# Reading the interface between an antibody and MIB2

The starting design is an antibody Fv whose heavy chain (HC) and light chain (LC) sit across the strands and loops of the MIB/HERC2 domain of chicken MIB2, an E3 ubiquitin-protein ligase. Every structure and every change in binding described here is predicted rather than measured.

Target sequence: MDLDPYASMQVGMRVVRGVDWKWGSQDSGEGNVGTVVEIGRTGSPTTPDKTVVVQWDQGNRTNYRTGFQGAYDLLLYDNA

Starting design: VH: EVQLVQSGAEVKKPGSSVKVSCKASGGSFDYYLVSWVRQAPGQGLEWMGVIAPDYGATNYAQKFQGRVTITADESTSTAYMELSSLRSEDTAVYYCARSPLFGGSFAFPYWGQGTLVTVSS VL: NFMLTQPHSVSESPGKTVTISCTRSSGSIGTFYVQWYQQRPGSAPTTVIYEANKRASGVPDRFSGSIDSSSNSASLTISGLKTEDEADYYCQSFDTSTEHFVFGGGTKLTVL

Predicted starting complex, target first:
Amino acid sequence: MDLDPYASMQVGMRVVRGVDWKWGSQDSGEGNVGTVVEIGRTGSPTTPDKTVVVQWDQGNRTNYRTGFQGAYDLLLYDNA
Amino acid sequence: EVQLVQSGAEVKKPGSSVKVSCKASGGSFDYYLVSWVRQAPGQGLEWMGVIAPDYGATNYAQKFQGRVTITADESTSTAYMELSSLRSEDTAVYYCARSPLFGGSFAFPYWGQGTLVTVSS
Amino acid sequence: NFMLTQPHSVSESPGKTVTISCTRSSGSIGTFYVQWYQQRPGSAPTTVIYEANKRASGVPDRFSGSIDSSSNSASLTISGLKTEDEADYYCQSFDTSTEHFVFGGGTKLTVL
């Protein structure tokens, strides 16, 4: 059983850059928050399983890995 | 440095098919998208479709749905575009172009040299 | 898919500044990145601007890109215009809902 911490990823969840981030300033800098706007799906060339599309509060939207081939571009934002 | 080298020019009759190849060198093919873009004489760039070679997923522009097939061979770092039922308006230069797969702006930093396909009777 | 509309042609004298527009027909221009390509006759396109305002490697800083939300457009600006800038220019974006790449119709830049 593959326990993916993003297995329950849903549209509307808030995220920040994660441990495997290598996308420069697409988020406008570390600590900036984005919103998940699409969940990955089988058969998609750009947004396969274990990926999502994020709309950054200070930026544009594009795809990021949430476990695809073991990489994690995002962390769930915790507003404690 | 990634370089994309395409197969040579072709002359085809209406109703036939053409298959253009695009071979990458100097980089990993598995983490990129490969798009095919054509340009008719004196006209603009027209996106035809895309493949993610790592898992074979494709998407095609509606105009070409049913006539275009894009494939990839990971072992040779080569992508292919096949266009069937050719018509004279399919005369164009066909480009392959590569985009990063993830965290991408989906720009095309790498383009092949283009392949002229002429459709004439 | 949305459309990206560019002027068919623009012209300007050497040393001056030209701006080429790229207007998105539906949805916000800011939804996804806009790229710009230069194409000289007989050649494949080359990237000049990506991610709306970043210059590709080797592109002079007189090339710049911008976004204007009020007109729902992107712009490519070339200052200090040189004769070698004469080319066709295309904007490009991506429709995340259809997963389609979208090109503008292209703009022929003439340097007089």

Binder residues always carry HC or LC, and residues without a prefix belong to the target. Numbering runs sequentially along each chain, without an antibody scheme.

The first two HC loops gather around target Pro45 and reach toward Phe68 and Gln69. The third lays HC Phe102 among Trp23, Pro48, Thr51, Arg65 and Phe68. The first LC loop follows the strand from Asn60 to Thr62, while LC Glu99 forms a salt bridge with Arg41. Each new design is built on, and compared with, the best so far: the working design.

## The heavy-chain loops, from Trp23 to Pro45

The first design, HC Gly103Tyr + LC Gly30Ser, is predicted to impair binding. The tyrosine reaches Lys22 and Trp23, but the glycine's backbone hydrogen bonds to Gln26 and Asn63 disappear, as does the one from LC position 30 to Asn60. New side-chain contact seems a poor trade for these bonds, though either mutation could be responsible.

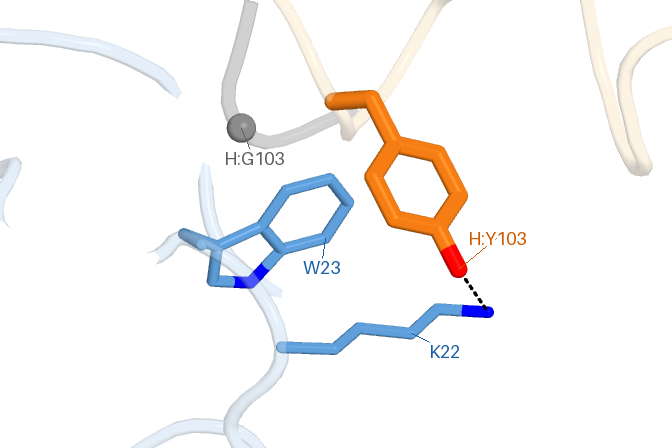
HC Gly103Tyr near target Lys22 and Trp23, with the old binder laid onto the new pose, the old residue gray, the new one orange and the target blue. Throughout, dashed lines are the polar contacts of just the one model drawn; the text follows the consensus of the predictions, so the two can differ.

With HC Phe102Val + LC Gly30Leu + LC Phe32Arg, predicted binding is about the same, and the start remains the working design. Valine keeps Arg65 and Phe68 but exchanges Trp23, Pro48 and Thr51 for Asn63 and Tyr64. LC Leu30 preserves the bond to Asn60, and LC Arg32 hydrogen-bonds to the Arg61 backbone, so gains may offset losses.

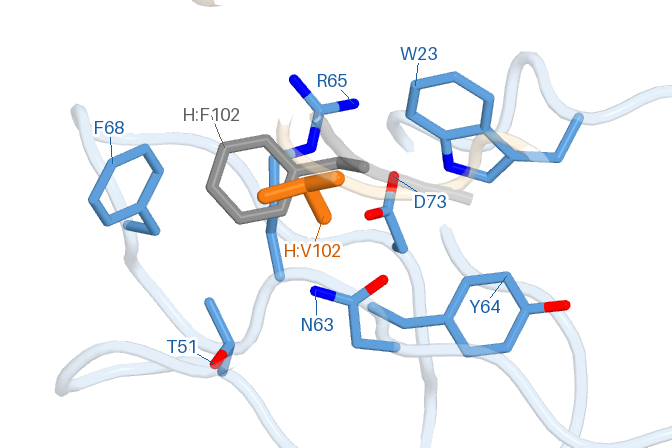
HC Phe102Val among target Trp23, Thr51, Asn63, Tyr64, Arg65 and Phe68.

HC Leu101Ser + HC Gly103Ile + LC Glu99Thr is expected to hurt. HC Ser101 retains its backbone bond to Asn63, whereas HC Ile103 lets go of that residue. LC Thr99 rests against Pro45 and Thr46, but this short, neutral side chain gives up glutamate's salt bridge to Arg41 and hydrogen bonds to Ser44 and Thr46, a plausible cost.

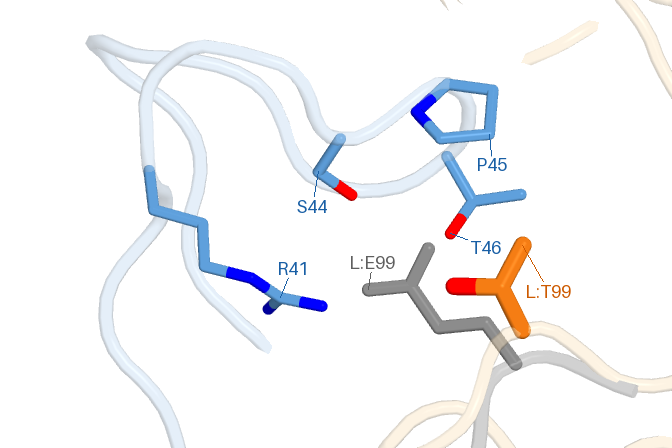
LC Glu99Thr beside target Arg41, Ser44, Pro45 and Thr46.

HC Tyr55Met + HC Ala57Tyr is predicted to be tolerated, with no gain to carry forward. Methionine maintains the nonpolar contact with Pro48 and Phe68 but lacks the hydroxyl that bonds to the Pro45 backbone. The new tyrosine spreads along the loop from Thr42 to Pro45, which may compensate.

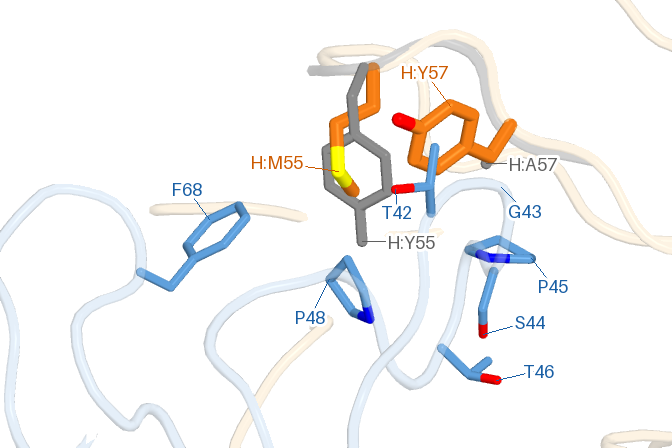
HC Tyr55Met + HC Ala57Tyr along target Thr42 to Thr46, Pro48 and Phe68.

## The Arg61 strand and neighboring Gln26

LC Gly30Arg + LC Phe32Asp is predicted to improve binding, and both mutations enter the working design. Where phenylalanine simply leans on Arg61 and Thr62, aspartate answers the positive charge of Arg61 with a salt bridge, and LC Asp95 gains one too. LC Arg30 makes the same backbone bond to Asn60 as glycine. Charge pairing is an appealing explanation, but the two mutations share the credit.

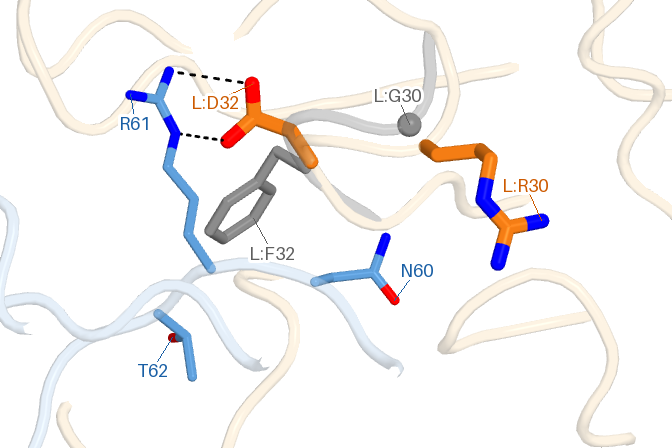
LC Gly30Arg + LC Phe32Asp against target Asn60, Arg61 and Thr62.

Predicted binding hardly moves with HC Tyr31Asn + HC Gly103Trp + LC Tyr33Ser, so none is kept. Both tyrosines surrender their ring contacts, yet HC Asn31 still hydrogen-bonds to Gln69 and LC Ser33 bonds to Asn60. For all its bulk, HC Trp103 only maintains the backbone bond to Gln26.

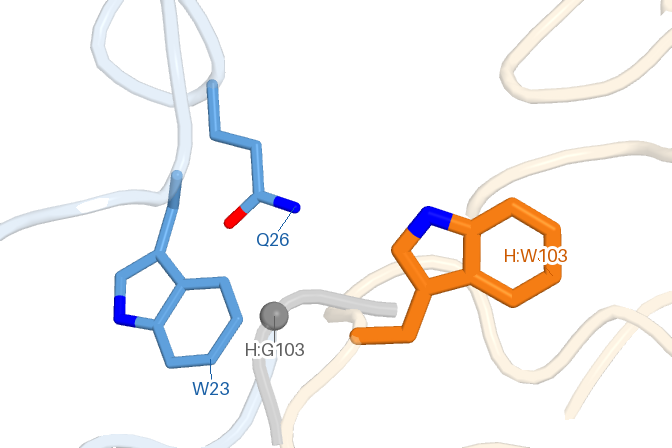
HC Gly103Trp near target Trp23 and Gln26.

The next design, HC Gly103Leu + LC Asp32Tyr, is expected neither to help nor to hurt and is set aside. Leucine adds contact with Trp23 while holding the bond to Gln26. Tyrosine still lies against Arg61, but the salt bridges from LC positions 32 and 95 are gone. Either the new contacts compensate, or those bridges matter less than they appear to.

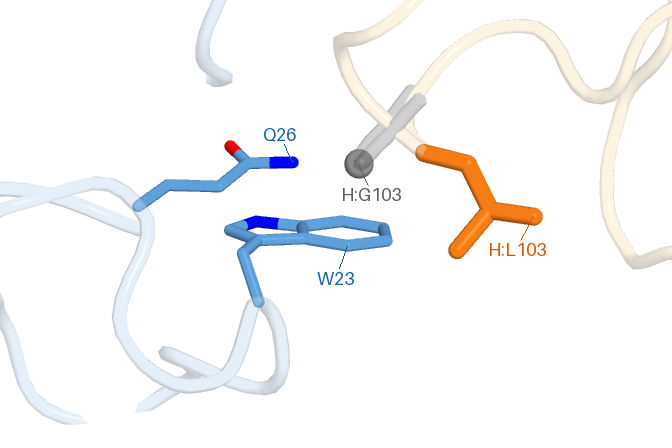
HC Gly103Leu beside target Trp23 and Gln26.

HC Tyr31Asp + LC Tyr33Phe leaves predicted binding level and the working design unchanged. The short aspartate loses Phe68 and only grazes Gln69. Phenylalanine covers Asn60 and Thr62 just as tyrosine does, suggesting that the hydroxyl at LC position 33 is dispensable.

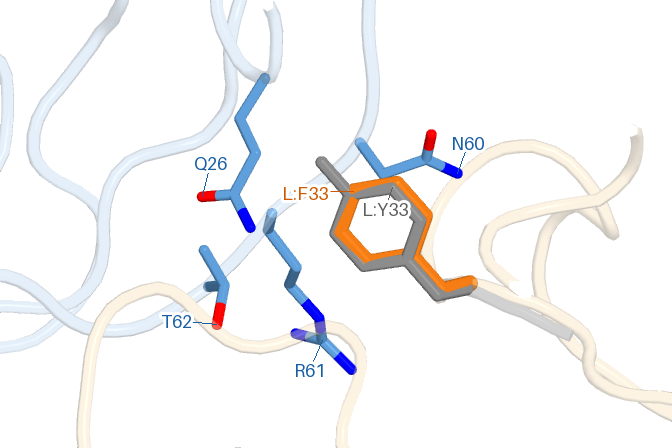
LC Tyr33Phe with target Gln26, Asn60, Arg61 and Thr62.

HC Ser28Thr + HC Asp54Glu + HC Gly103Ser is predicted to be neutral and is not retained. HC position 28 has no lasting contact with the target in either form. The longer acid still bonds to Gln69, and the new serine keeps the backbone bond to Gln26, so the target meets much the same chemistry.

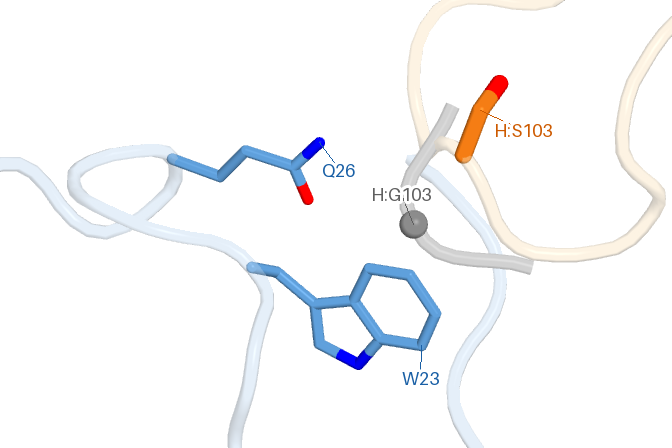
HC Gly103Ser next to target Trp23 and Gln26.

Predicted binding is weaker with HC Phe106Asn + LC Tyr33Ser + LC Asp95Gln. The HC mutation takes a ring off Thr46, LC Ser33 holds Asn60 but not Thr62, and neutral LC Gln95 loses the salt bridge to Arg61. Because the same serine appears in an earlier tolerated design, suspicion falls more on the other two mutations.

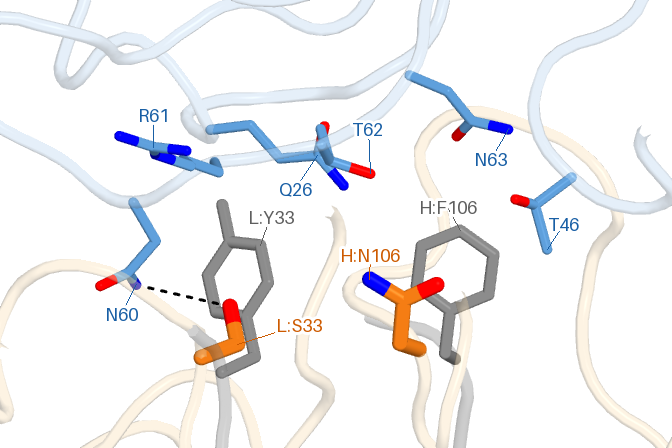
LC Tyr33Ser + HC Phe106Asn around target Gln26, Thr46 and Asn60 to Asn63.

## The Phe68 patch and the third light-chain loop

HC Tyr31Asp + HC Tyr55Leu + LC Tyr33Phe is predicted to be advantageous and becomes the working design. HC Asp31 bonds to Gln69, and LC Phe33 touches Gln26, Asn60 and Thr62. That pair is neutral on its own, which points to HC Leu55 as the difference, at least in this company. Leucine gives up Pro45 but stays against Pro48 and Phe68. A compact, branched hydrocarbon may suit this nonpolar patch, although the earlier methionine touches the same residues in a design with no gain, so contacts alone do not explain it.

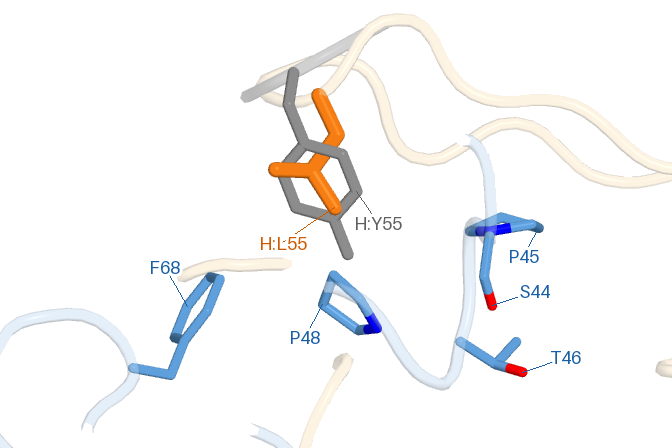
HC Tyr55Leu near target Pro45, Pro48 and Phe68.

HC Gly103Val + LC Ser97Tyr is expected to hurt. Valine gains contact with Trp23 and a backbone bond to Gln26, and the tyrosine preserves a backbone bond to Glu38, so neither site shows an obvious penalty. The cost may lie elsewhere, as LC Asp32 fits less closely against Arg61 and LC Phe33 leaves Thr62.

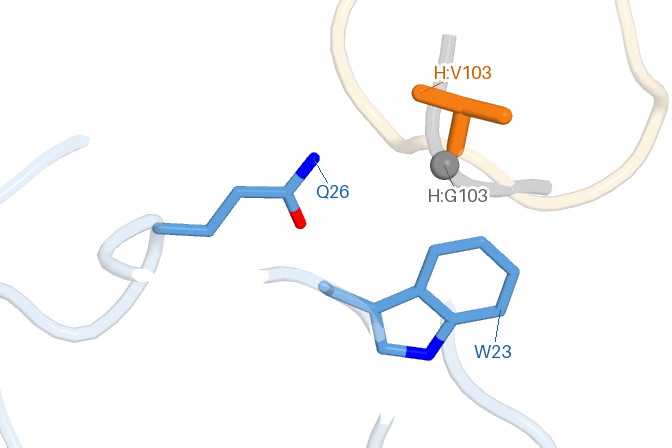
HC Gly103Val with target Trp23 and Gln26.

For HC Asp31His + HC Ala52Trp + LC Thr96Phe, predicted binding is far weaker. Histidine keeps the Gln69 bond and adds contact with Phe68. Tryptophan extends over Pro48 and Phe68 while HC Leu55 loses both, as though crowded out. LC Phe96 touches more of the target but cannot make threonine's hydrogen bonds to Glu38 and Arg61. The larger side chains seem to add surface at the expense of better-matched interactions.

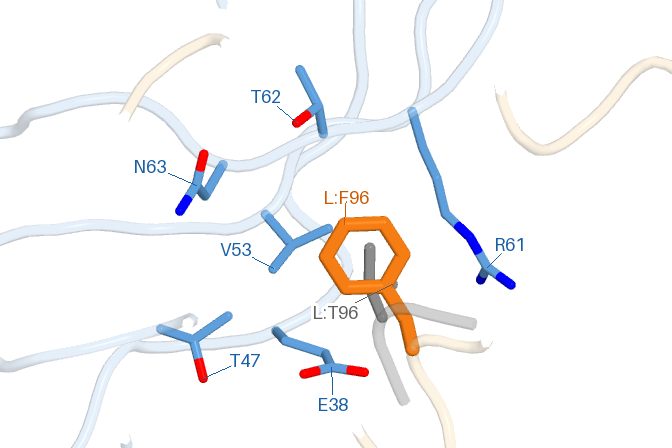
LC Thr96Phe among target Glu38, Thr47, Val53, Arg61 and Thr62.

LC Asp32Asn + LC Phe33Tyr + LC Glu99Gln is predicted to impair binding. The tyrosine adds a bond to the Gln26 backbone, and LC Gln99 still bonds to Ser44 and Thr46. However, turning both acids into amides removes their salt bridges to Arg61 and Arg41, and LC Asp95 loses its bridge as well. Since the amides are similar in shape to the acids, lost charge is the likely cause.

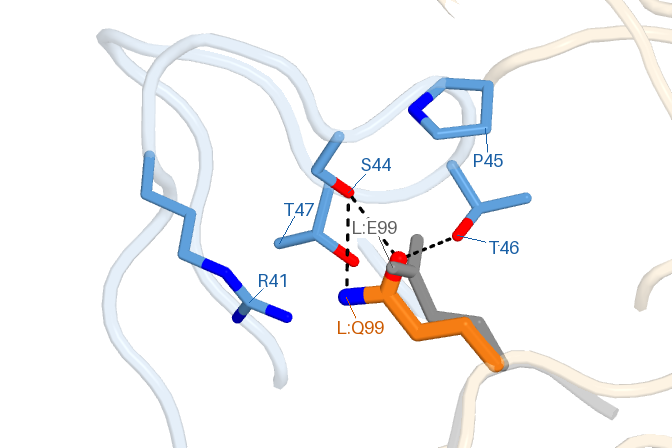
LC Glu99Gln beside target Arg41 and Ser44 to Thr47.

The design carrying HC Ala57Ser + LC Thr96Lys is predicted to be severely damaging. Serine stays against Gly43 and Pro45 but loses Ser44. Lysine forms a salt bridge with Glu38 and a hydrogen bond to Thr47, yet it drops threonine's bond to Arg61, and the bridge from LC Asp95 to that arginine disappears. A long, positive side chain beside Arg61 may cost more than its new partners repay.

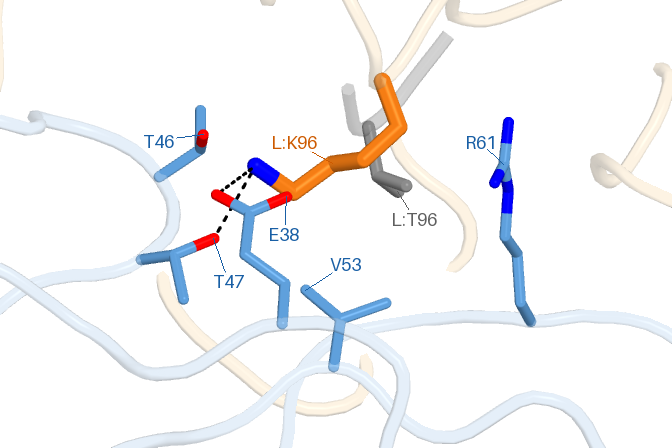
LC Thr96Lys among target Glu38, Thr47, Val53 and Arg61.

## Side chains facing Asn60, Trp23 and Pro45

LC Ala52Asp is predicted to make little difference and is not adopted. Alanine has no regular partner on the target, while aspartate reaches Asn60 with a hydrogen bond. Such a bond may do little more than replace those both groups would make with water.

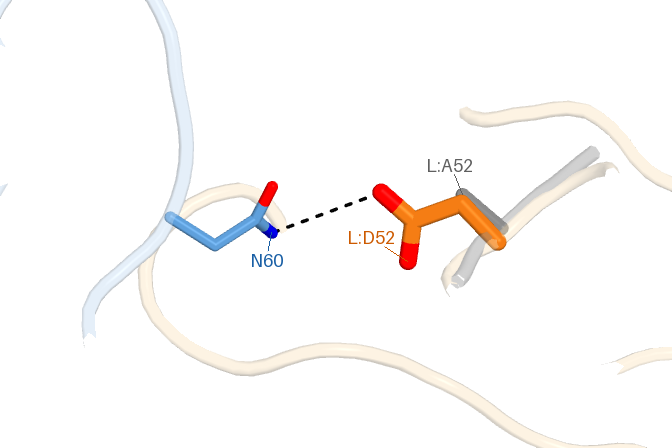
LC Ala52Asp next to target Asn60.

With HC Phe102Ile alone, predicted binding is weaker. Isoleucine still meets Trp23, Thr51, Arg65 and Phe68, swapping Asn63 for Tyr64, while HC Leu55 slips off Phe68. A flat aromatic ring probably fits these neighbors better than a branched chain does. The earlier valine design is tolerated, but its two LC mutations could mask a similar cost.

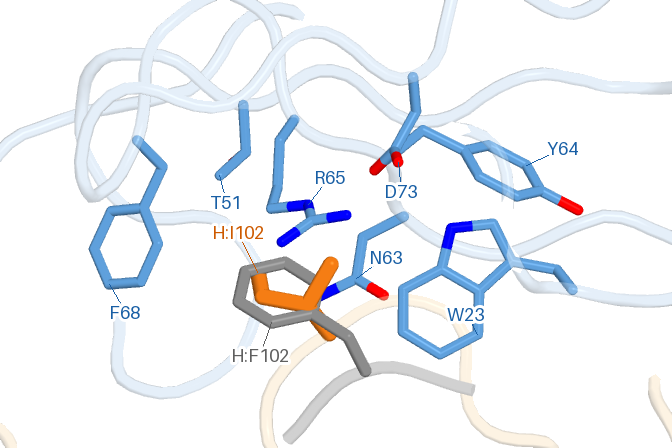
HC Phe102Ile among target Trp23, Thr51, Asn63, Tyr64, Arg65 and Phe68.

HC Ala52Leu is expected to help, and it joins the working design. Like alanine, leucine touches only Pro45, but it presumably covers the proline ring more fully, without the bulk of the tryptophan tried here. Nearby, HC Leu101 takes up contact with Phe68 as HC Leu55 releases it.

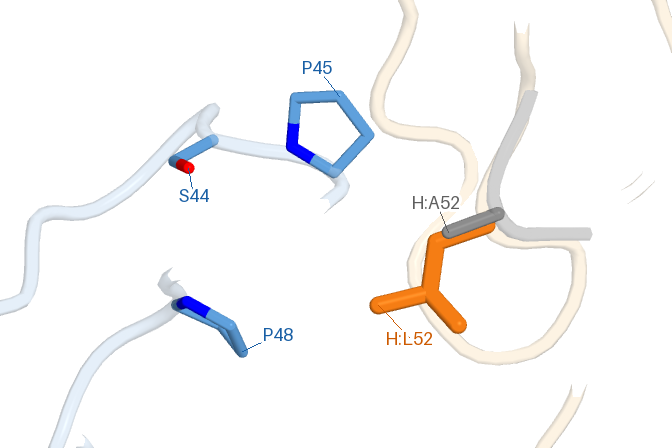
HC Ala52Leu beside target Ser44, Pro45 and Pro48.

LC Phe33His is predicted to be tolerated without improving anything, so phenylalanine stays. Histidine trades contact with Gln26 and Thr62 for a hydrogen bond to Asn60, apparently an even exchange.

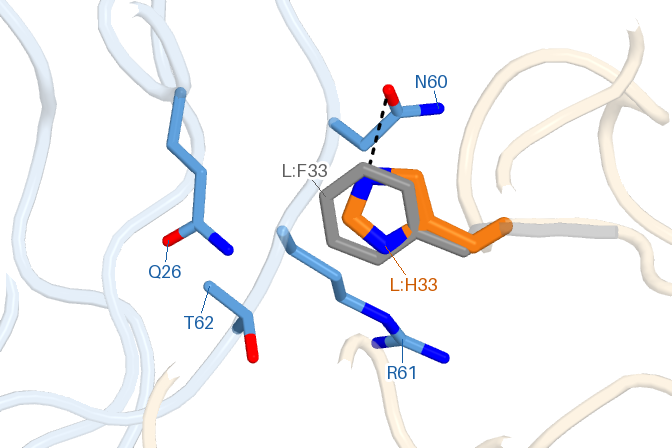
LC Phe33His with target Gln26, Asn60, Arg61 and Thr62.

## The whole interface

The best design overall is HC Tyr31Asp + HC Ala52Leu + HC Tyr55Leu + LC Gly30Arg + LC Phe32Asp + LC Tyr33Phe. Its predicted binding is far stronger than that of the start, and its interface is modelled with confidence.

Final design: VH: EVQLVQSGAEVKKPGSSVKVSCKASGGSFDDYLVSWVRQAPGQGLEWMGVILPDLGATNYAQKFQGRVTITADESTSTAYMELSSLRSEDTAVYYCARSPLFGGSFAFPYWGQGTLVTVSS VL: NFMLTQPHSVSESPGKTVTISCTRSSGSIRTDFVQWYQQRPGSAPTTVIYEANKRASGVPDRFSGSIDSSSNSASLTISGLKTEDEADYYCQSFDTSTEHFVFGGGTKLTVL

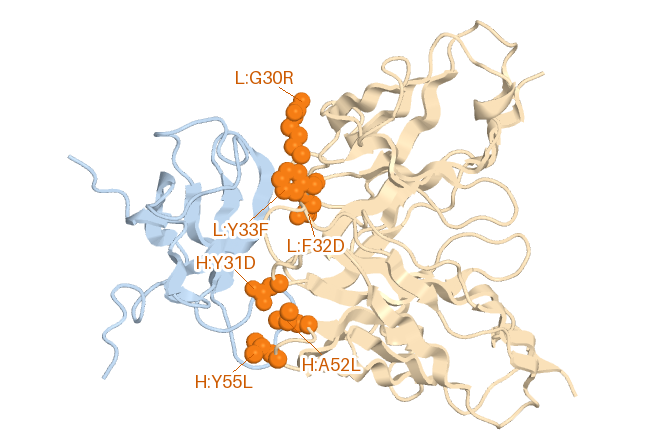
The final complex, with the target pale blue, the binder pale orange and side chains that differ from the start as orange spheres.

On the HC side, the predictions favor well-fitted nonpolar residues. Leucines at HC positions 52 and 55 suit Pro45 and Pro48, and HC Phe102 is preferred over isoleucine among Trp23, Arg65 and Phe68. The ring of HC Phe106 on Thr46 is probably worth keeping. Glycine is the safe choice at HC position 103: designs with serine, leucine or tryptophan hold level, while those with tyrosine, isoleucine or valine fall back, always alongside other mutations.

On the LC side, they favor acids facing the target's arginines, with LC Glu99 at Arg41 and LC Asp95 at Arg61. LC Asp32, paired with LC Arg30, also suits Arg61, though it appears replaceable. Small, polar LC Thr96 links Glu38 and Arg61, whereas HC position 31 and LC position 33 accept several kinds of side chain.

The choices to avoid, judging from designs with combined mutations, are neutralizing the acids of the third LC loop, placing a bulky or positive residue at LC position 96, and overfilling HC position 52. An added contact is not expected to help if it displaces a better one.